The target is an NADH pyrophosphatase from Planctomycetota, or possibly one domain of it. Its site combines a short N-terminal helix, the cysteine-containing loop that follows, and several strands and loops from later in the chain.

Target sequence: MSESVIDAFRYCPRCGTPVENPGTVPLVCKNCGFQHFFNPIVAVGGIVTDPEDRVLLVIRARDPGKGKFGVPGGFVDRGETLEEALIREVVEETSLKAIETSYLCSFPNDYTFKGITAPVTDAFFRVEVESFEPLKAEESEISSFHLCVPGENELSNMAFESNRRALETFLK

The starting minibinder has 64 residues and three helices: QPFDFLDLFYRNKDRFDSMSKEQQERLLLTLFLYAFQQGDRKKAIRDYDRDYRKYGFKNSRFFQ

Every structure here is a prediction, and every statement about binding is inferred from those predictions rather than measured.

At the start, binder helix 2 lies across target F9, Y11, P13 and I116, while helix 3 reaches target F75, V76 and D77. Each design is built from, and compared with, the best one so far, called the reference. Substitutions always refer to the binder.

## Design 1: L8F/F63A/Q64S

Binder L8, in helix 1, only grazes target P13, R14 and G16, while the C-terminal F63 and Q64 brush target K114. Together the substitutions are expected to enhance affinity, and this design becomes the reference.

F8 rests against target P13 and G16, and the shortened tail residues make no lasting contact. The ring plausibly covers a patch that leucine hardly reaches, although this comparison cannot divide the credit among the substitutions.

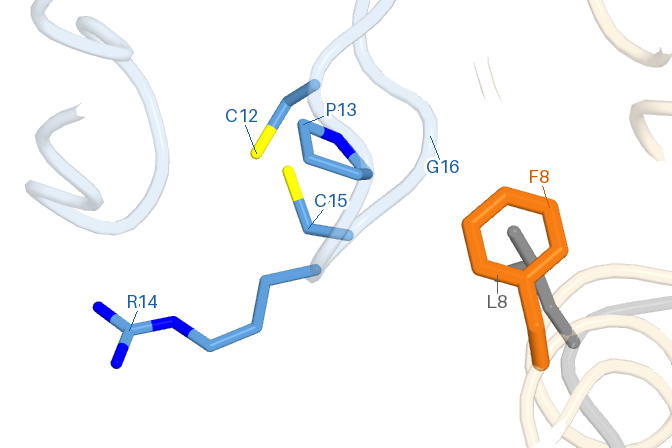
L8F beside target residues C12 to G16, with the old side chain in gray, the new one in orange and the target's residues in blue. In every panel, a dashed line is a polar contact in that particular model; some don't hold up in repeat predictions, and the text doesn't count them.

## Design 2: F8L

Binder F8, which covers target P13 and G16, returns to leucine while the new tail stays. Predicted binding is weaker.

L8 touches target C15 instead. This isolates position 8 and supports a contribution from phenylalanine in design 1, probably because a flat ring suits the proline and the exposed glycine backbone.

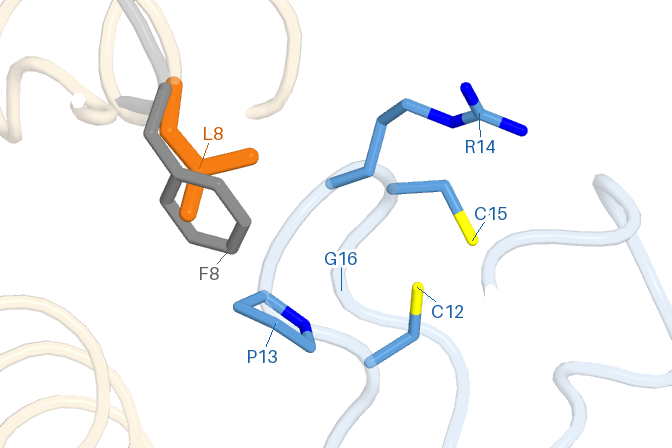
F8L against the target loop from C12 to G16.

## Design 3: F3V

Binder F3, in the N-terminal loop, also leans on target P13. Valine here is expected to reduce affinity.

V3 hardly reaches the proline, and binder R11 loses its hydrogen bond to the backbone of target R14. The smaller side chain seems too short to hold this edge of the interface.

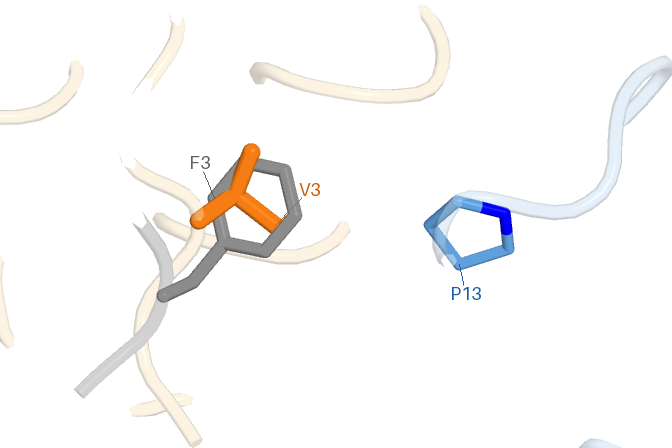
F3V next to target P13.

## Design 4: F8V

Valine takes the place of the binder ring that lies over target P13 and G16. The result is weaker predicted binding.

V8 merely skims target P13, R14 and G16, and hydrogen bonds to the backbones of target A8 and R78 disappear elsewhere. As with leucine, hydrophobicity without the ring's shape appears insufficient.

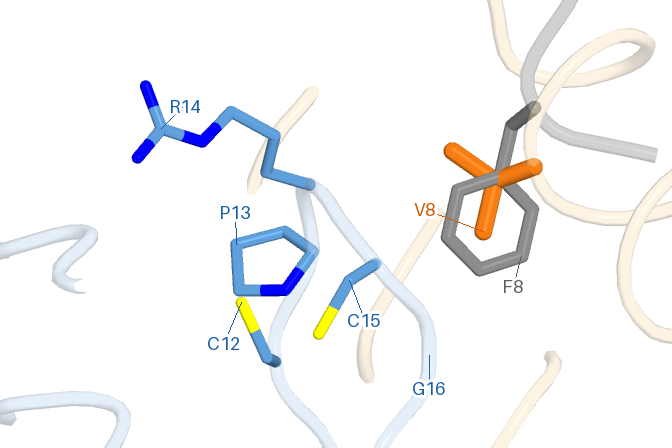
F8V with target C12, P13, R14, C15 and G16.

## Design 5: F8L/G39L/R61Q

Binder F8 contacts target P13 and G16. G39, in the turn after helix 2, shares a backbone hydrogen bond with target R78, and R61, in the tail, hydrogen bonds to target K114. This combination is expected to reduce affinity greatly.

L8 and Q61 keep only glancing contacts. L39 touches target D77 and R78 but lacks the backbone bond, and the salt bridge from binder R41 to target D77 breaks. F8L is already unfavorable alone; the further loss may come from the altered turn, the tail or both.

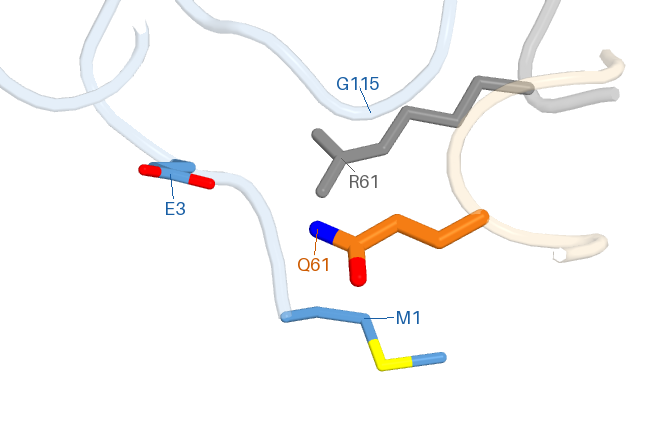
R61Q near target M1, E3 and G115, with the old binder laid onto the new pose.

## Design 6: R26H/L33W/D40F

In helix 2, binder R26 forms a salt bridge with target E3, hydrogen bonds to the A8 backbone and lies against R10 and Y11. Binder L33 sits on target V5, F9 and I116, and binder D40 brushes target R78. Predicted binding weakens.

H26 hydrogen bonds to target E3, A8 and R10, W33 extends to target F113 and A118, and F40 leans on target R78. However, binder T30 loses its hold on target R10 and Y11. Added bulk may displace the helix, but no single substitution can be blamed.

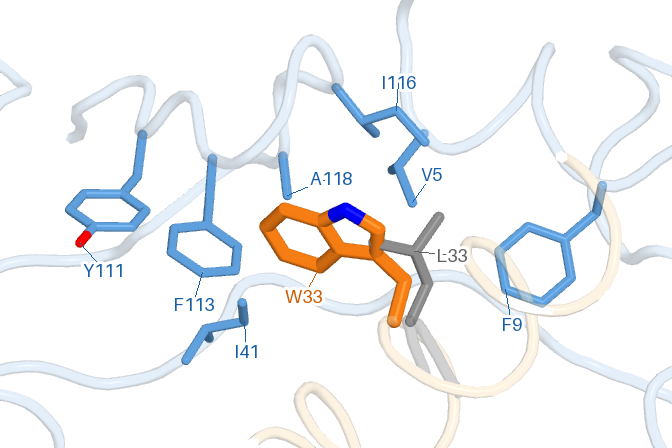
L33W among target V5, F9, I41, Y111, F113, I116 and A118.

## Design 7: R15L/M19I/R61E

Binder R15, in helix 1, hydrogen bonds to the backbones of target C15 and G16. M19, in the next loop, touches target Y11, and binder R61 bonds to target K114. The expected effect is reduced affinity.

L15 still meets target G16 but cannot donate side-chain hydrogen bonds, while I19 and E61 nearly lose their partners. Each long side chain gives up an interaction, so the cost may be shared.

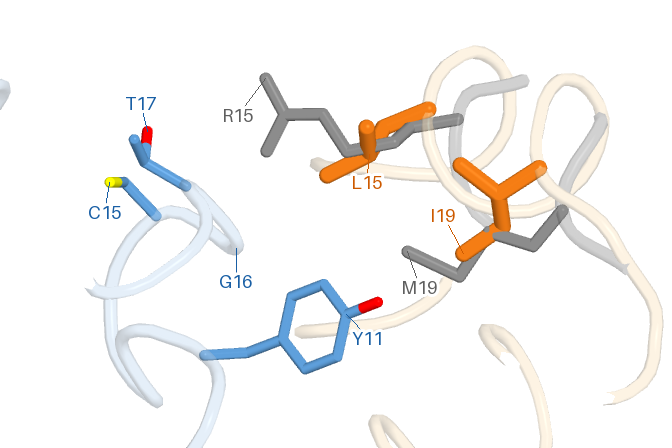
R15L and M19I near target Y11, C15, G16 and T17.

## Design 8: L31M

Binder L31, in helix 2, rests on target P13. With methionine, predicted binding is weaker.

M31 keeps that contact, while binder L29 slips off target I116. A more flexible side chain might seat the helix less firmly, but the contacts offer no clear explanation.

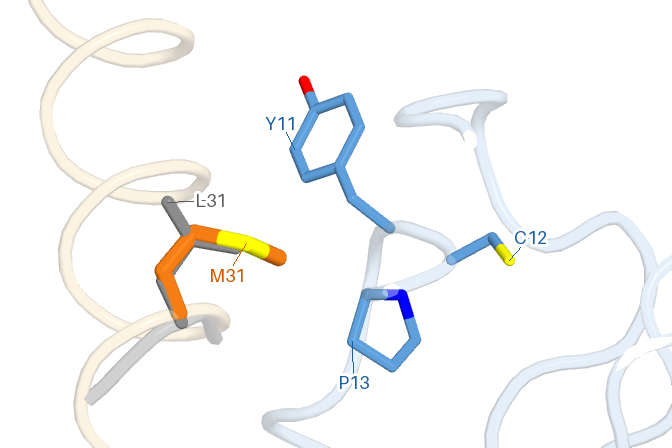
L31M beside target Y11, C12 and P13.

## Design 9: Q1Y/Y34D/D40E

Binder Q1 and D40 lightly touch target R78, and binder Y34, in helix 2, nestles among target F9, P13, F34 and H36. Predicted binding becomes much weaker.

Y1 finds no stable partner, and E40 gains a salt bridge with target R78. D34 retains target F9 and P13 but loses target F34 and H36. Putting a small charged group in this largely aromatic patch is the likeliest cost, though it is not tested alone.

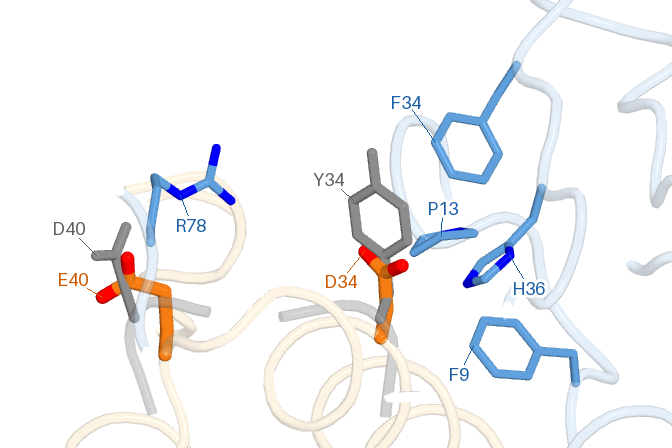
Y34D and D40E with target F9, P13, F34, H36 and R78.

## Design 10: F3Y/L27R/R41Y

Binder F3 contacts target P13, and binder L27, in helix 2, contacts target Y11. Binder R41, in helix 3, lies on target F75, hydrogen bonds to the V76 backbone and pairs with D77. A large reduction in affinity is expected.

Y3 leaves the proline, while R27 stays on target Y11. Y41 keeps target F75 and V76 and adds I41, but cannot form the salt bridge. The lost proline contact and the lost charge pair are both plausible causes.

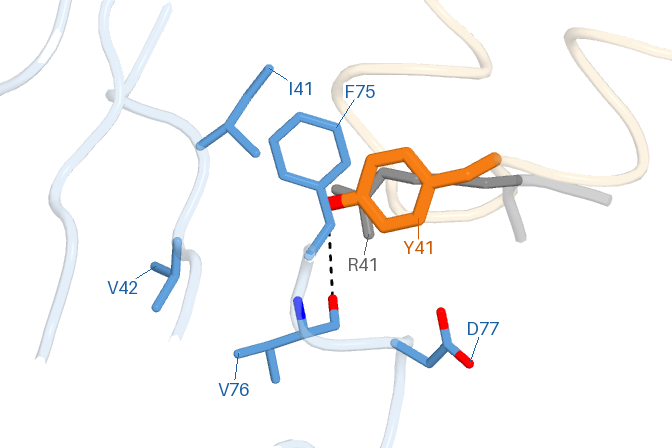
R41Y with target I41, V42, F75, V76 and D77.

## Design 11: F8Y

This substitution adds a hydroxyl to the binder ring covering target P13 and G16. It is expected to reduce affinity.

Y8 contacts target C15 and G16 but no longer P13, and binder R11 loses its bond to target R14. Leucine, valine and tyrosine all give up close contact with the proline, suggesting that phenylalanine's particular fit matters more than aromatic character alone.

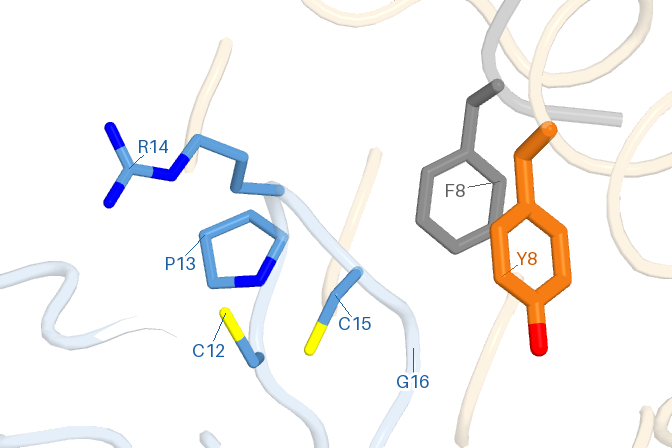
F8Y alongside target residues C12 to G16.

## Design 12: R26Y

Binder R26 pairs with target E3, hydrogen bonds to the A8 backbone and lies along R10 and Y11. Predicted binding is stronger with tyrosine, and this design becomes the reference.

Y26 hydrogen bonds to target E3 and R10 and remains against R10 and Y11. Binder F32 gains target K114 and binder L33 gains target A8 and F113, although the tail loses its bonds to K114. A neutral, polar ring may suit a spot flanked by both charges better than arginine does. Histidine makes similar bonds in design 6, but the accompanying substitutions obscure its effect.

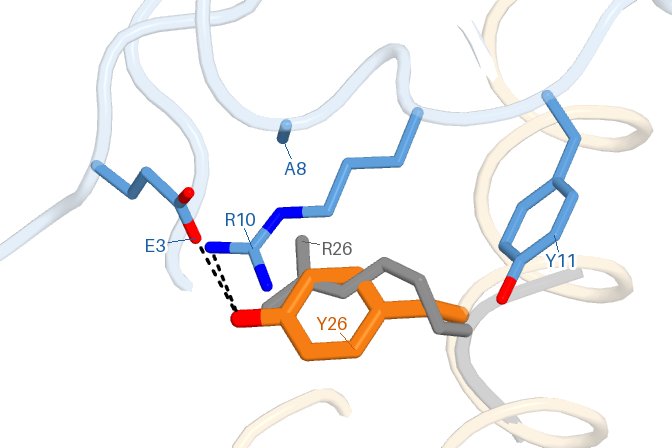
R26Y among target E3, A8, R10 and Y11.

## Design 13: N12L

Binder N12, in helix 1, makes only faint contact with target R14, C15 and G16. Leucine is expected to reduce affinity sharply.

L12 is similarly peripheral. Farther away, binder L33 loses target F113, and a salt bridge that the reference makes between binder D40 and target R78 breaks. The local contacts do not explain so large an effect.

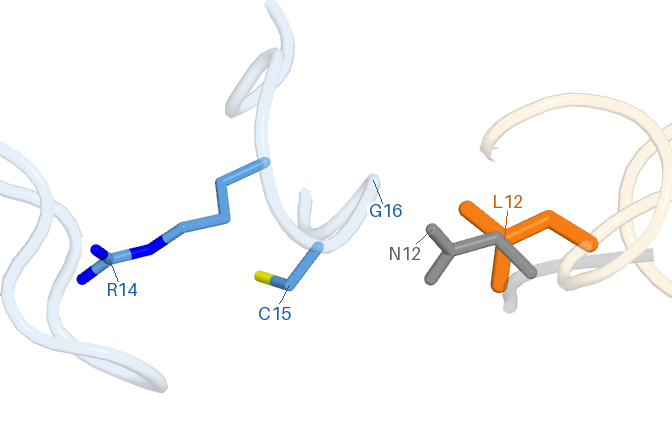
N12L near target R14, C15 and G16.

## Design 14: L27F

Binder L27 lies against target Y11. With phenylalanine, predicted binding is essentially unchanged, and the reference keeps leucine.

F27 meets the same tyrosine. The binder's tail gains contact with target G115 and I116, while binder L31 loses target P13. Either hydrophobic side chain seems adequate here.

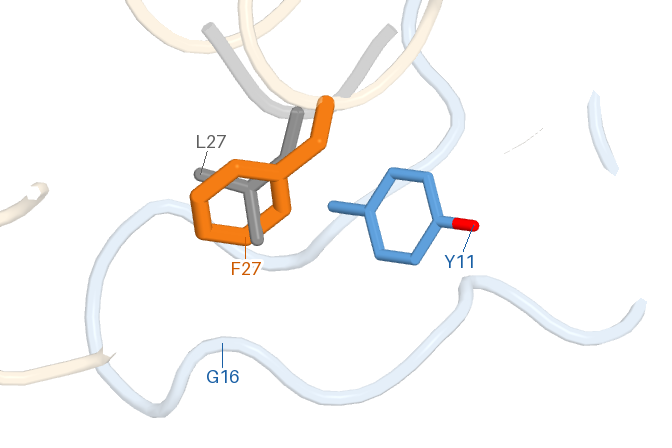
L27F beside target Y11 and G16.

## Design 15: Y52I

Binder Y52, in helix 3, has no persistent contact with the target. Predicted binding is far weaker after the substitution.

I52 does not reach the target either, but binder D40 and R41 lose their salt bridges to target R78 and D77. The effect is presumably indirect: tyrosine may support the fold that positions these charges.

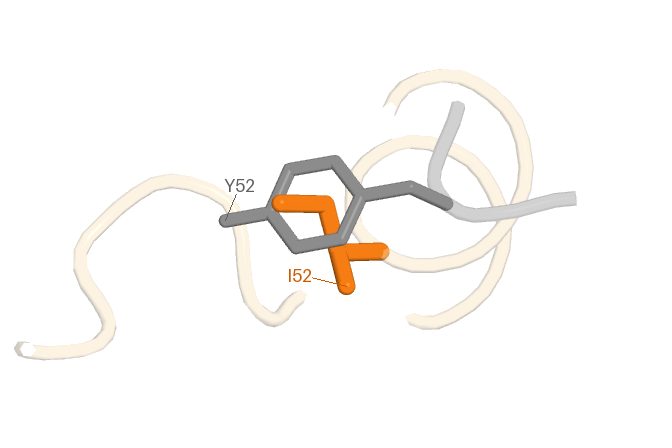
Y52I, with no target residue close enough to be drawn.

## Design 16: L33W

In the current reference, binder L33 fits among target V5, A8, F9, F113 and I116. Tryptophan, now introduced alone, is expected to reduce affinity greatly.

W33 reaches target A118 but loses A8. Binder F36 comes off target F113, and binder G39 loses its backbone bond to target R78. The large ring probably disturbs the seating of helix 2, which may also contribute to the result of design 6.

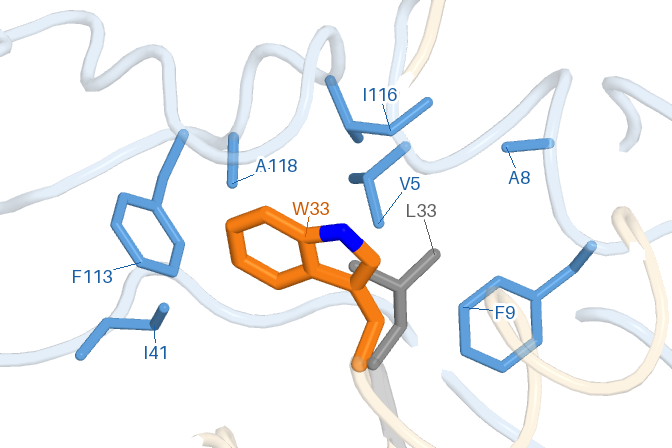
L33W surrounded by target V5, A8, F9, I41, F113, I116 and A118.

## Design 17: L33F

A smaller ring than tryptophan replaces binder L33 in the pocket of target V5, A8, F9, F113 and I116. Predicted binding is much weaker.

F33 loses target A8 and F113, and binder Y26 no longer bonds to target E3. Both aromatic replacements fare poorly, so the pocket appears to prefer leucine's compact, branched shape.

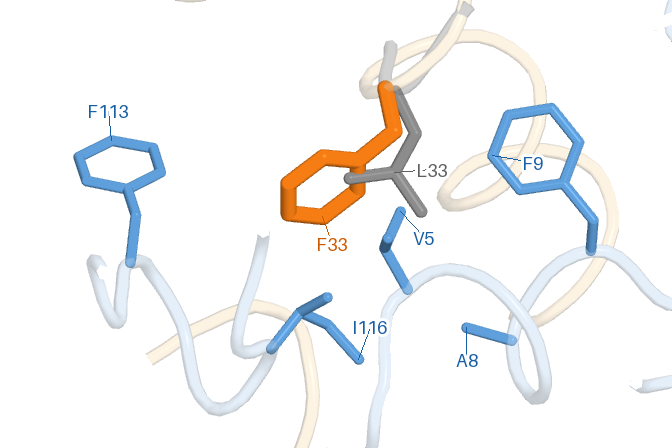
L33F among target V5, A8, F9, F113 and I116.

## Design 18: F3H/T30S/R41H

Binder F3 touches target P13. Binder T30, in helix 2, contacts target F9 and Y11 and hydrogen bonds to the R10 backbone, while binder R41 engages target F75, V76 and D77. The set is expected to reduce affinity substantially.

Both H3 and binder F8 leave the proline. S30 keeps threonine's contacts and adds a bond to the target Y11 backbone. H41 stays on target F75 but loses V76 and offers D77 only a hydrogen bond. As in design 10, the uncovered proline and missing salt bridge are likely costs that cannot be separated.

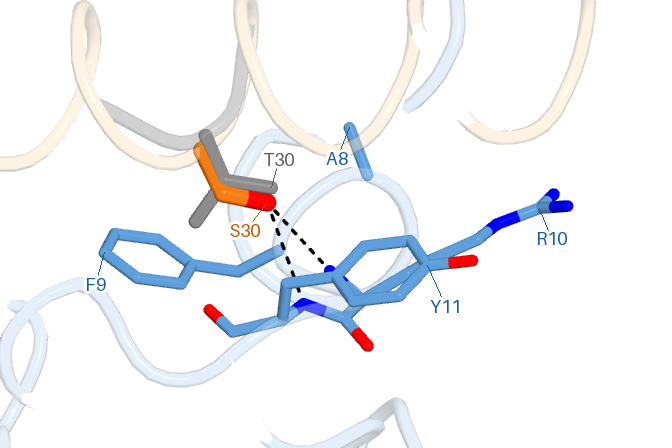
T30S beside target A8, F9, R10 and Y11.

## Design 19: R11L/L29D/Y48H

Binder R11, in helix 1, hydrogen bonds to the backbone of target R14. Binder L29, in helix 2, rests on target I116, and binder Y48, in helix 3, on target K114. Predicted binding drops steeply.

None of the new residues holds a contact, and binder Y26 and T30 lose their hydrogen bonds to the target. Aspartate is a poor partner for isoleucine, but all three substitutions may contribute.

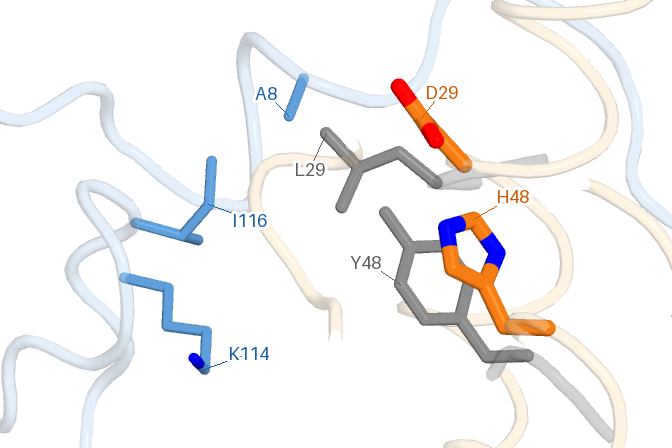
L29D and Y48H near target A8, K114 and I116.

## What the predictions favor

The best overall is design 12, which carries L8F/R26Y/F63A/Q64S. Its interface is modelled with confidence, and its predicted binding is much stronger than that of the starting design.

Final sequence: QPFDFLDFFYRNKDRFDSMSKEQQEYLLLTLFLYAFQQGDRKKAIRDYDRDYRKYGFKNSRFAS

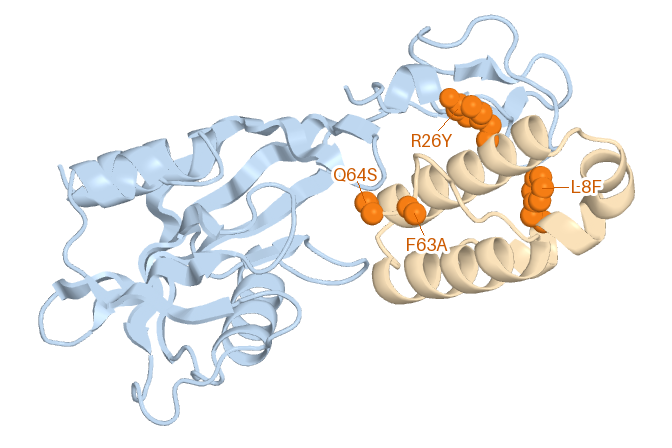
The final complex, with the target in pale blue, the binder in pale orange and the side chains that differ from the start as orange spheres.

The predictions favor a binder whose helix 2 presents closely fitted hydrophobic side chains. Leucine at position 33 suits the pocket of target V5, A8, F9, F113 and I116, and leucine at 31 does better than methionine against target P13. Phenylalanines at binder positions 3 and 8 also cover that proline. Tyrosine at 26 links target E3 and R10, while position 27 accepts leucine or phenylalanine against target Y11.

Evidence from combined substitutions is less direct, but favors keeping binder L29 against target I116, binder Y34 in its aromatic patch, and binder G39 and R41 beside target R78 and D77. The same holds for binder R11 and R15 along the target's cysteine loop.

The changes to avoid, on these predictions, are aromatic rings at position 33, substitutions that uncover target P13, and probably acidic residues at positions 29 and 34. Binder N12 and Y52 are also best retained: although they touch the target little or not at all, the replacements tried are expected to reduce affinity greatly.